Target, an RNase H type-1 domain-containing protein from Triticinae: MVNVDAAVFSQSQRMGIGIVIRNHLGVVLAAKRRYVNQEVNPELAEAMAMRCALEFAEEAGFQSIVVASDCETLVTKVKNVAMDRSQIGAITFDIKRGASKFVSCLFTNINRSCNEAAHVLARSSEHDCGSCWFNVVPDVIRTIICNEQSLIE

Starting nanobody binder, numbered sequentially along the chain: EVQLVESGGGLVQPGGSLTLSCAASGSISNFNFVAWYRQAPGKKRELVAGIFSGKYPDYMDSVKGRFTISRDNAKNSVYLQMNSLRAEDTAVYYCTAAMDVVVNRPEDKYWGQGTLVTVSS

Folding the sequences together gives this model.
């Protein structure tokens, strides 16, 4: 599962991206944190984060993924067959093209309380410009990951 | 439910051409995503060419200018014209079709069983 979130830092006019990739046992396979020197509205930030998540998952060599976001309006727009001519529509089109690179790429909306690891990772980018992790849990989310794994029997 | 059957694969020399066909068991006129994927031995399946939003073709970089995807809704068929074939084009080629590139369930994206293309002297 690919958990994705964005954080908007209005005071510094910037944003952060958090991506956590886990298997069905809750084991972290990959993670990415990215700091972006650009202020955008929250929904556009989530769309940029989702596009980044697909690029990261493809580069990491995953072939079948489920992308989970707590932004319901974005998930609805990505699933919509109808043409969207807005600014976010350009990014959702990029997301759709990115999705075609996978054997299976599904999108689901989740509760924010179920996306805490991605959210904390995104927020942590304000003080650290970026990182990628492979087969290791970023320290900032270790407690969250351990707790969520204990709920999987 | 739509079934997809690929044909047109075979053995061809480098520099040669093949046309792959994908016949659908039902109408594909409402399918906004049709595509060809390929998988070489020991490699991951990769997108070769697709038609997005019903009318926008796109290609992987290594096949641009050599391959052309097309569809014929009256014949419920998708085609891949492959020209200037190279040894690295050797793979099993799969046809796919769906209402959109993003589906709610894996079974809403239809796959053929594949056709083998071998490029060898």
């Amino acid at each position: 599962m690919v958990n994705v979130d964005a954080a908007v830092f209005s005071q510094s006019q910037r944003m952060g991206i958090g991506i956590v990739i886990r298997n069905h046992l809750g084991v972290v396979l990959a993670a990415k944190r990215r700091y972006v020197n650009q202020e955008v509205n929250p929904e556009l930030a989530e769309a940029m984060a989702m596009r980044c998540a697909l690029e990261f998952a493809e580069e990491a060599g995953f072939q079948s993924i489920v992308v989970a976001s707590d932004c319901e309006t974005l998930v609805t727009k990505v699933k919509n067959v109808a043409m969207d001519r807005s600014q976010i529509g350009a990014i959702t089109f990029d997301i759709k093209r990115g999705a075609s690179k996978f054997v299976s790429c599904l999108f689901t909306n989740i509760n924010r309380s179920c996306n805490e690891a991605a959210h904390v990772l995104a927020r942590s980018s304000e003080h650290d410009c970026g990182s990628c992790w492979f087969n290791v849990v970023p320290d900032v989310i270790r407690t969250i990951i351990c707790n969520e794994q204990s709920l999987i029997e | 439910e739509v079934q997809l059957v690929e044909s047109g694969g075979g053995l061809v020399q480098p520099g040669g051409s093949l046309t792959l066909s994908c016949a659908a068991s039902g109408s594909i006129s409402n399918f906004n995503f049709v595509a060809w994927y390929r998988q070489a031995p020991g490699k991951k399946r990769e997108l070769v060419a697709g038609i997005f939003s019903g009318k926008y073709p796109d290609y992987m970089d290594s096949v641009k200018g050599r391959f052309t995807i097309s569809r014929d809704n009256a014949k419920n068929s998708v085609y891949l014209q492959m020209n200037s074939l190279r040894a690295e084009d050797t793979a099993v080629y799969y046809c796919t079709a769906a209402m959109d590139v993003v589906v709610n369930r894996p079974e809403d994206k239809y796959w053929g069983q594949g056709t083998l293309v071998t490029v060898s002297s």

All structures and binding effects here are computed predictions, not experimental measurements.

Does mutating the binder with p.Met99Arg, p.Glu107Asp and p.Lys109Arg sacrifice binding strength?

Result: Yes, predicted strength falls. In the starting CDR3, Met99 only grazes target Val81, Lys109 grazes target Phe102 and Val103, and Glu107 has no lasting contact. These light contacts do not explain the loss, and the candidate cannot be placed reliably on the target. The starting design remains the baseline.

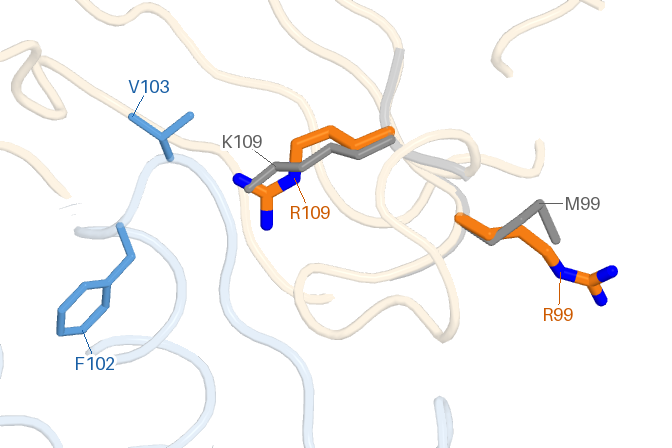
Binder p.Lys109Arg and p.Met99Arg near target Phe102 and Val103, with old side chains gray, new ones orange and target residues blue. Throughout, dashed lines are the polar contacts of just the one model drawn; the text follows the consensus of the predictions, so the two can differ.

What happens to binding if we go with p.Phe33Tyr, p.Tyr56Pro and p.Asp100Asn?

Result: Predicted binding improves, and this candidate becomes the baseline. In CDR3, Asn100 trades a salt bridge to target Lys96 for a hydrogen bond to the backbone of target Lys79, while staying against target Val81. CDR1 residue 33 still meets target Ser100, and CDR2 residue 56 loses a faint contact with target Met83. The neutral amide may suit this target loop better, though its contribution is not isolated.

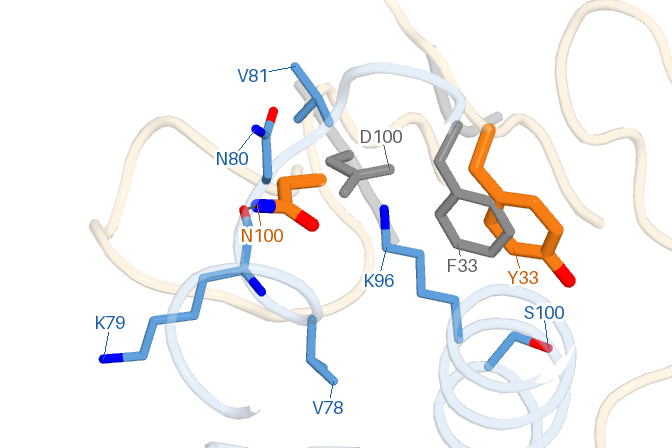
Binder p.Asp100Asn and p.Phe33Tyr with target Lys79, Val81, Lys96 and Ser100.

Is the version with p.Asp58His and p.Val102Trp a better binder than the baseline?

Result: No, it is predicted to be far poorer, with no dependable binding orientation. In the baseline, CDR2 Asp58 forms a salt bridge with target Arg97, and CDR3 Val102 rests against target Lys79 and Phe107. Losing the negative charge, adding a bulky ring, or both could be responsible.

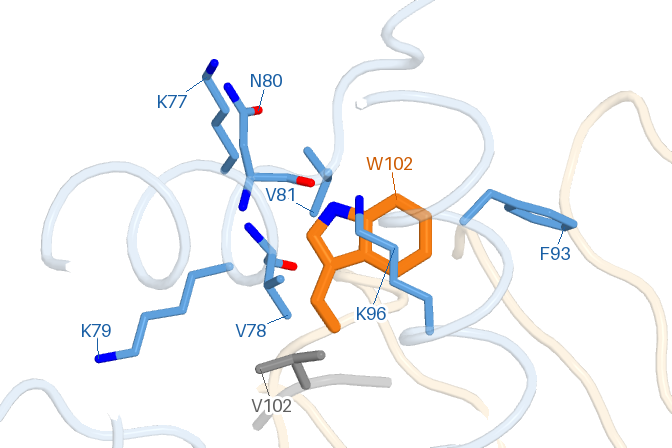
Binder p.Val102Trp, overlaid on the baseline pose, with target Val78, Lys79 and Lys96.

Good or bad for binding: p.Tyr33Ser, p.Val102Leu and p.Val103Trp?

Result: Very bad, by prediction. Serine removes the ring that lies against target Ser100, while larger side chains replace the valines touching target Lys79, Leu106 and Phe107. A gap at CDR1 and crowding at CDR3 are plausible, but the modelled complex is too uncertain to confirm either.

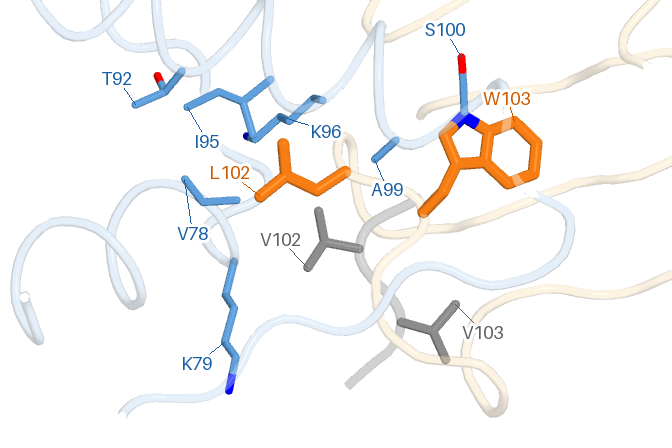
Binder p.Val102Leu and p.Val103Trp, overlaid on the baseline pose, with target Val78, Lys79 and Lys96.

Do p.Asn32Arg, p.Val102Ala and p.Asn104Ile sacrifice binding strength?

Result: Yes, much of the predicted strength is lost, and no reliable complex emerges. Binder Asn32 has no stable contact to lose, whereas Val102 and Asn104 both touch target Lys79. Larger and smaller replacements for Val102 now appear in poor candidates, suggesting a close fit, although each comes with other mutations.

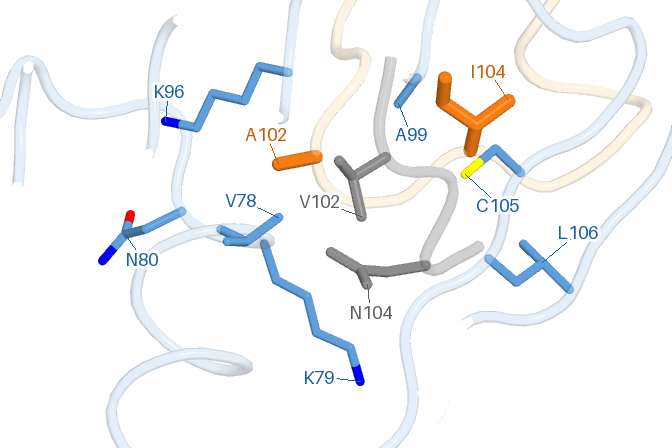
Binder p.Val102Ala and p.Asn104Ile with target Val78, Lys79, Lys96 and Leu106.

What happens to binding with p.Phe52Val, p.Asn100Tyr and p.Lys109Leu?

Result: It is predicted to get much weaker. Valine replaces a CDR2 ring that lies against target helix residues Phe93, Arg97 and Ser100. Tyrosine replaces the amide bonded to the backbone of target Lys79, and leucine removes a charge near target Phe102 and Val103. Without a trustworthy structure, these effects cannot be separated.

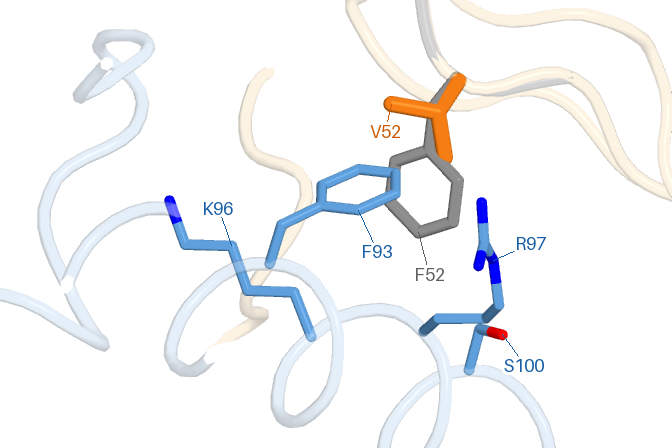
Binder p.Phe52Val, overlaid on the baseline pose, with target Phe93, Arg97 and Ser100.

Does the version with p.Phe52Ile and p.Asn104Asp bind better than the baseline?

Result: Yes, it is predicted to bind far better, and both mutations carry forward. Ile52 keeps the hydrophobic contact with target Phe93 while giving up target Arg97 and Ser100. Asp104 turns a simple contact with target Lys79 into a salt bridge. Elsewhere, binder Asn32, Val102 and Pro106 gain contacts with target Val81, Lys96 and Leu106, respectively. The charge pair is an appealing explanation, but either mutation may contribute.

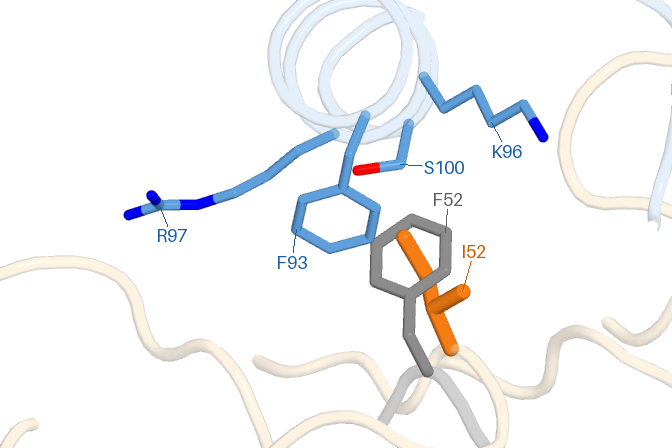
Binder p.Phe52Ile with target Phe93, Lys96, Arg97 and Ser100.

Good or bad for binding: p.Lys55Tyr, p.Asn100Asp and p.Asp104Thr?

Result: Bad, with a large predicted loss. In CDR2, Tyr55 keeps target Phe93 and adds target Met83. Asp100 regains the salt bridge to target Lys96, but its side chain cannot donate a hydrogen bond to the backbone of target Lys79. Thr104 loses the salt bridge to that same Lys79. Those losses seem to outweigh the gains.

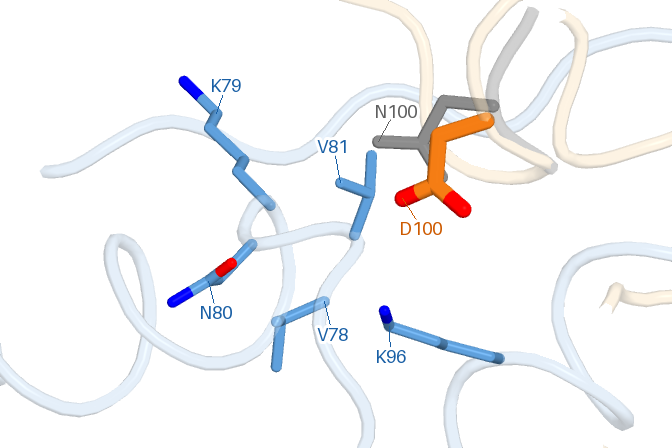
Binder p.Asn100Asp with target Lys79, Val81 and Lys96.

Do p.Val101His, p.Asp104Trp and p.Pro106Lys cost binding strength?

Result: Yes, computed strength drops sharply, and the binder's placement becomes uncertain. In the baseline CDR3, Val101 sits against target Lys96 and Ser100, Asp104 pairs with target Lys79, and Pro106 touches target Leu106. Added bulk and a more positive charge probably suit this lysine-bearing surface poorly.

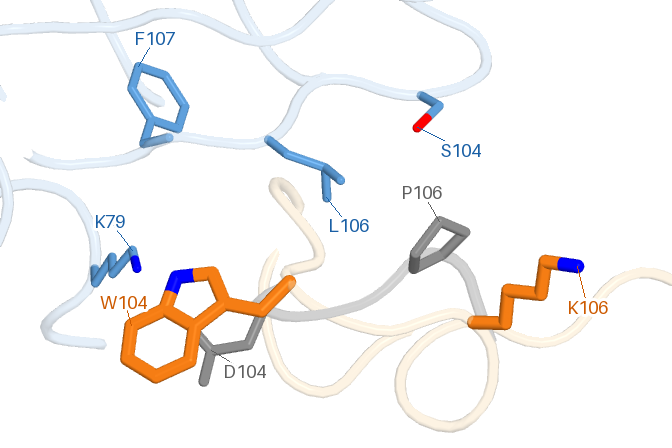
Binder p.Asp104Trp and p.Pro106Lys, overlaid on the baseline pose, with target Lys79, Leu106 and Phe107.

What happens to binding if we choose p.Ile52Val, p.Asn100Asp and p.Lys109Arg?

Result: Modelled binding gets much weaker, with no convincing bound arrangement. The mutations look conservative, yet each alters a contact. Ile52 touches target Phe93, Asn100 bonds to the backbone of target Lys79, and in this baseline Lys109 hydrogen-bonds to the backbone of target Phe102 and Val103. Such bonds need precise geometry, which similar side chains may not reproduce.

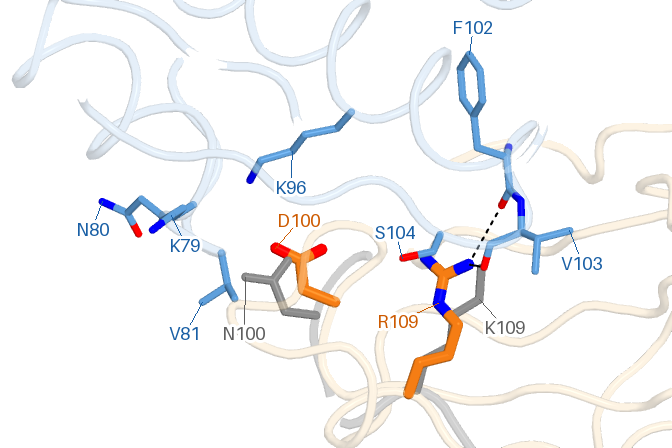
Binder p.Asn100Asp and p.Lys109Arg with target Lys79, Lys96, Phe102 and Val103.

Is the candidate with p.Lys55Leu and p.Arg105Val a better binder than the baseline?

Result: No, it is predicted to be poorer. Residue 55 still touches target Phe93, and CDR3 residue 105 still only brushes target Leu106. However, binder Ile52 loses target Phe93 and binder Val102 loses target Lys96, so the cost may be indirect.

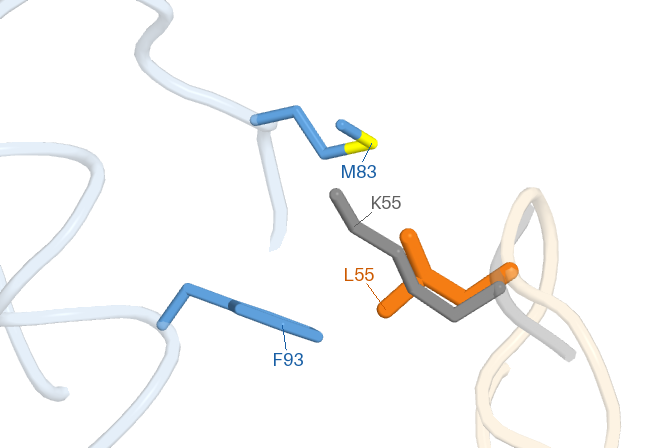
Binder p.Lys55Leu with target Met83 and Phe93.

Good or bad for binding: p.Asn100Ile alone?

Result: Very bad, according to the prediction. Isoleucine keeps the contact with target Val81 but has no polar group to bond with the backbone of target Lys79. This single mutation suggests that the hydrogen bond matters and that hydrophobic packing cannot replace it.

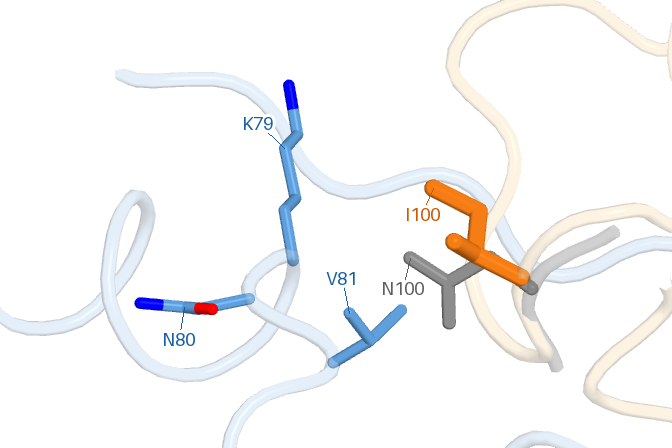
Binder p.Asn100Ile with target Lys79, Asn80 and Val81.

Does p.Lys109Ile sacrifice binding strength?

Result: Yes, the predicted loss is large, and the candidate finds no reliable position on the target. Lysine's long, amine-tipped side chain reaches the backbone of target Phe102 and Val103. Isoleucine is shorter and nonpolar, so losing those hydrogen bonds is the likely cause.

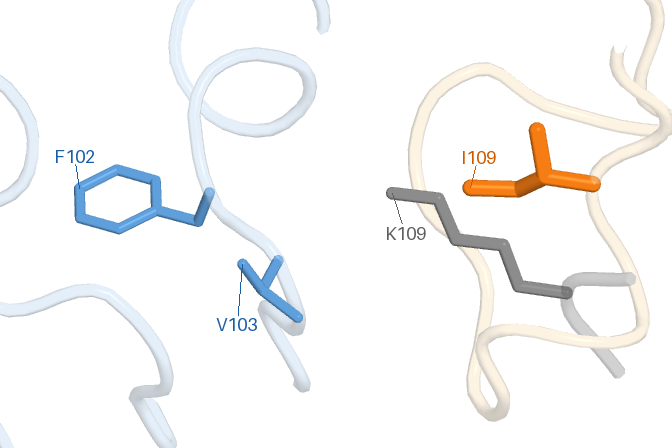
Binder p.Lys109Ile with target Phe102 and Val103.

What happens to binding if we go with p.Tyr33Phe?

Result: Predicted binding improves, and the restored phenylalanine joins the baseline. Both rings lie against target Ser100, so the contacts do not explain why removing the hydroxyl helps. The earlier gain that included p.Phe33Tyr therefore probably comes from one or both of its companion mutations.

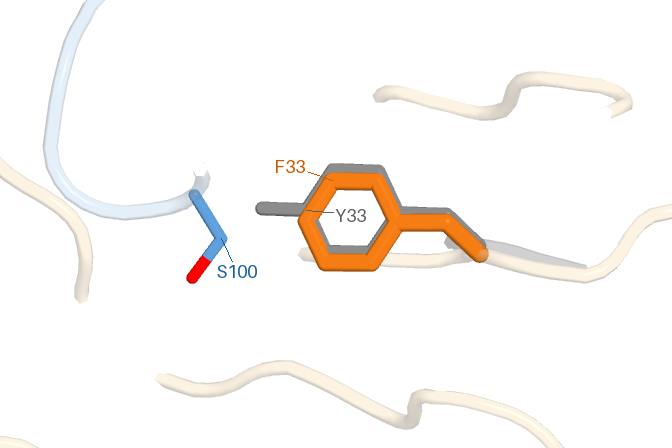
Binder p.Tyr33Phe with target Ser100.

Is the version with p.Lys55Tyr and p.Val101Thr still to be distinguished from one with p.Val101Phe alone, and does p.Val101Phe alone bind better than the baseline?

Result: They are separate candidates, and p.Val101Phe is predicted to be a far poorer binder. Val101 fits against the target helix at Lys96 and Ser100. A phenyl ring is probably too large for that space, though no dependable complex is available to show a clash.

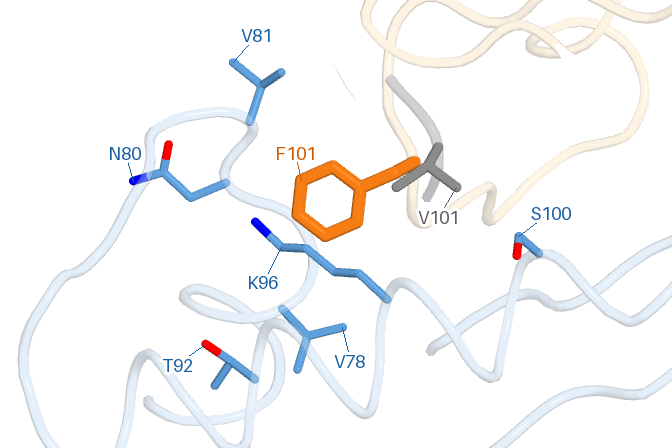
Binder p.Val101Phe, overlaid on the baseline pose, with target Val78, Lys96 and Ser100.

Good or bad for binding: p.Lys55Tyr and p.Val101Thr?

Result: Bad, as predicted binding weakens. Tyr55 touches target Met83 and Phe93, as lysine does in this baseline. Thr101 keeps valine's contacts and adds a hydrogen bond to the backbone of target Lys96. Other polar contacts appear, including a salt bridge from binder Asp58 to target Lys101, but binder Val102 loses target Lys79 and Lys96. The new bonds may not make up for that lost packing.

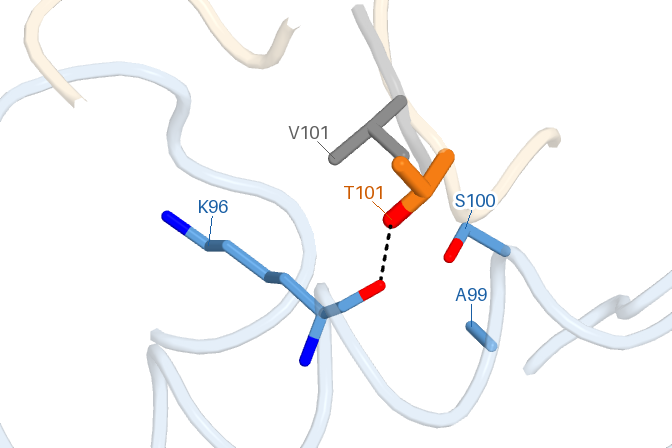
Binder p.Val101Thr with target Lys96, Ala99 and Ser100.

The best candidate overall is the baseline reached with p.Tyr33Phe. It is predicted to bind far better than the start, from which it differs by p.Phe52Ile, p.Tyr56Pro, p.Asp100Asn and p.Asn104Asp, and its interface is modelled with confidence.

Final binder: EVQLVESGGGLVQPGGSLTLSCAASGSISNFNFVAWYRQAPGKKRELVAGIISGKPPDYMDSVKGRFTISRDNAKNSVYLQMNSLRAEDTAVYYCTAAMNVVVDRPEDKYWGQGTLVTVSS

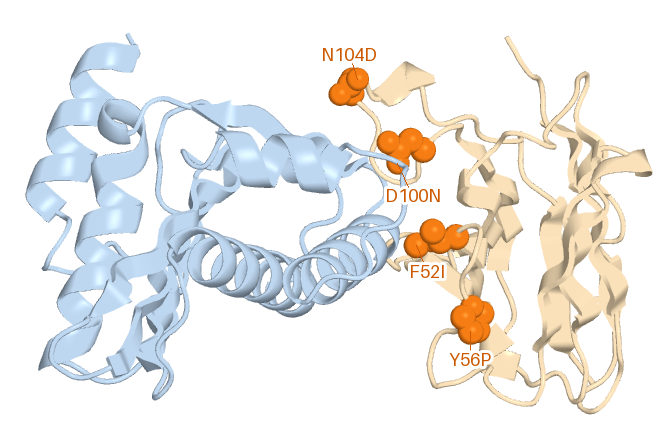
The whole final complex, with the target pale blue, the binder pale orange and side chains that differ from the start as orange spheres.

What does this target want from a binder?

The predictions favor a CDR3 that combines backbone hydrogen bonds with compact packing. Single mutations give the clearest support to Asn100 bonding to target Lys79, Lys109 bonding to target Phe102 and Val103, and a small Val101 against the target helix. Combined mutations also point to valine at 102, an acidic residue at 104 opposite target Lys79, and isoleucine at 52 beside target Phe93. At binder position 33, phenylalanine is favored over tyrosine. Framework residues Tyr37, Lys44, Arg45, Leu47 and Trp111 also contact the target, but no alternatives are tested.

The predictions disfavor bulky side chains at binder positions 101 to 103, replacing the hydrogen-bond donors at 100 and 109, and, less certainly, removing the negative charges at 58 and 104.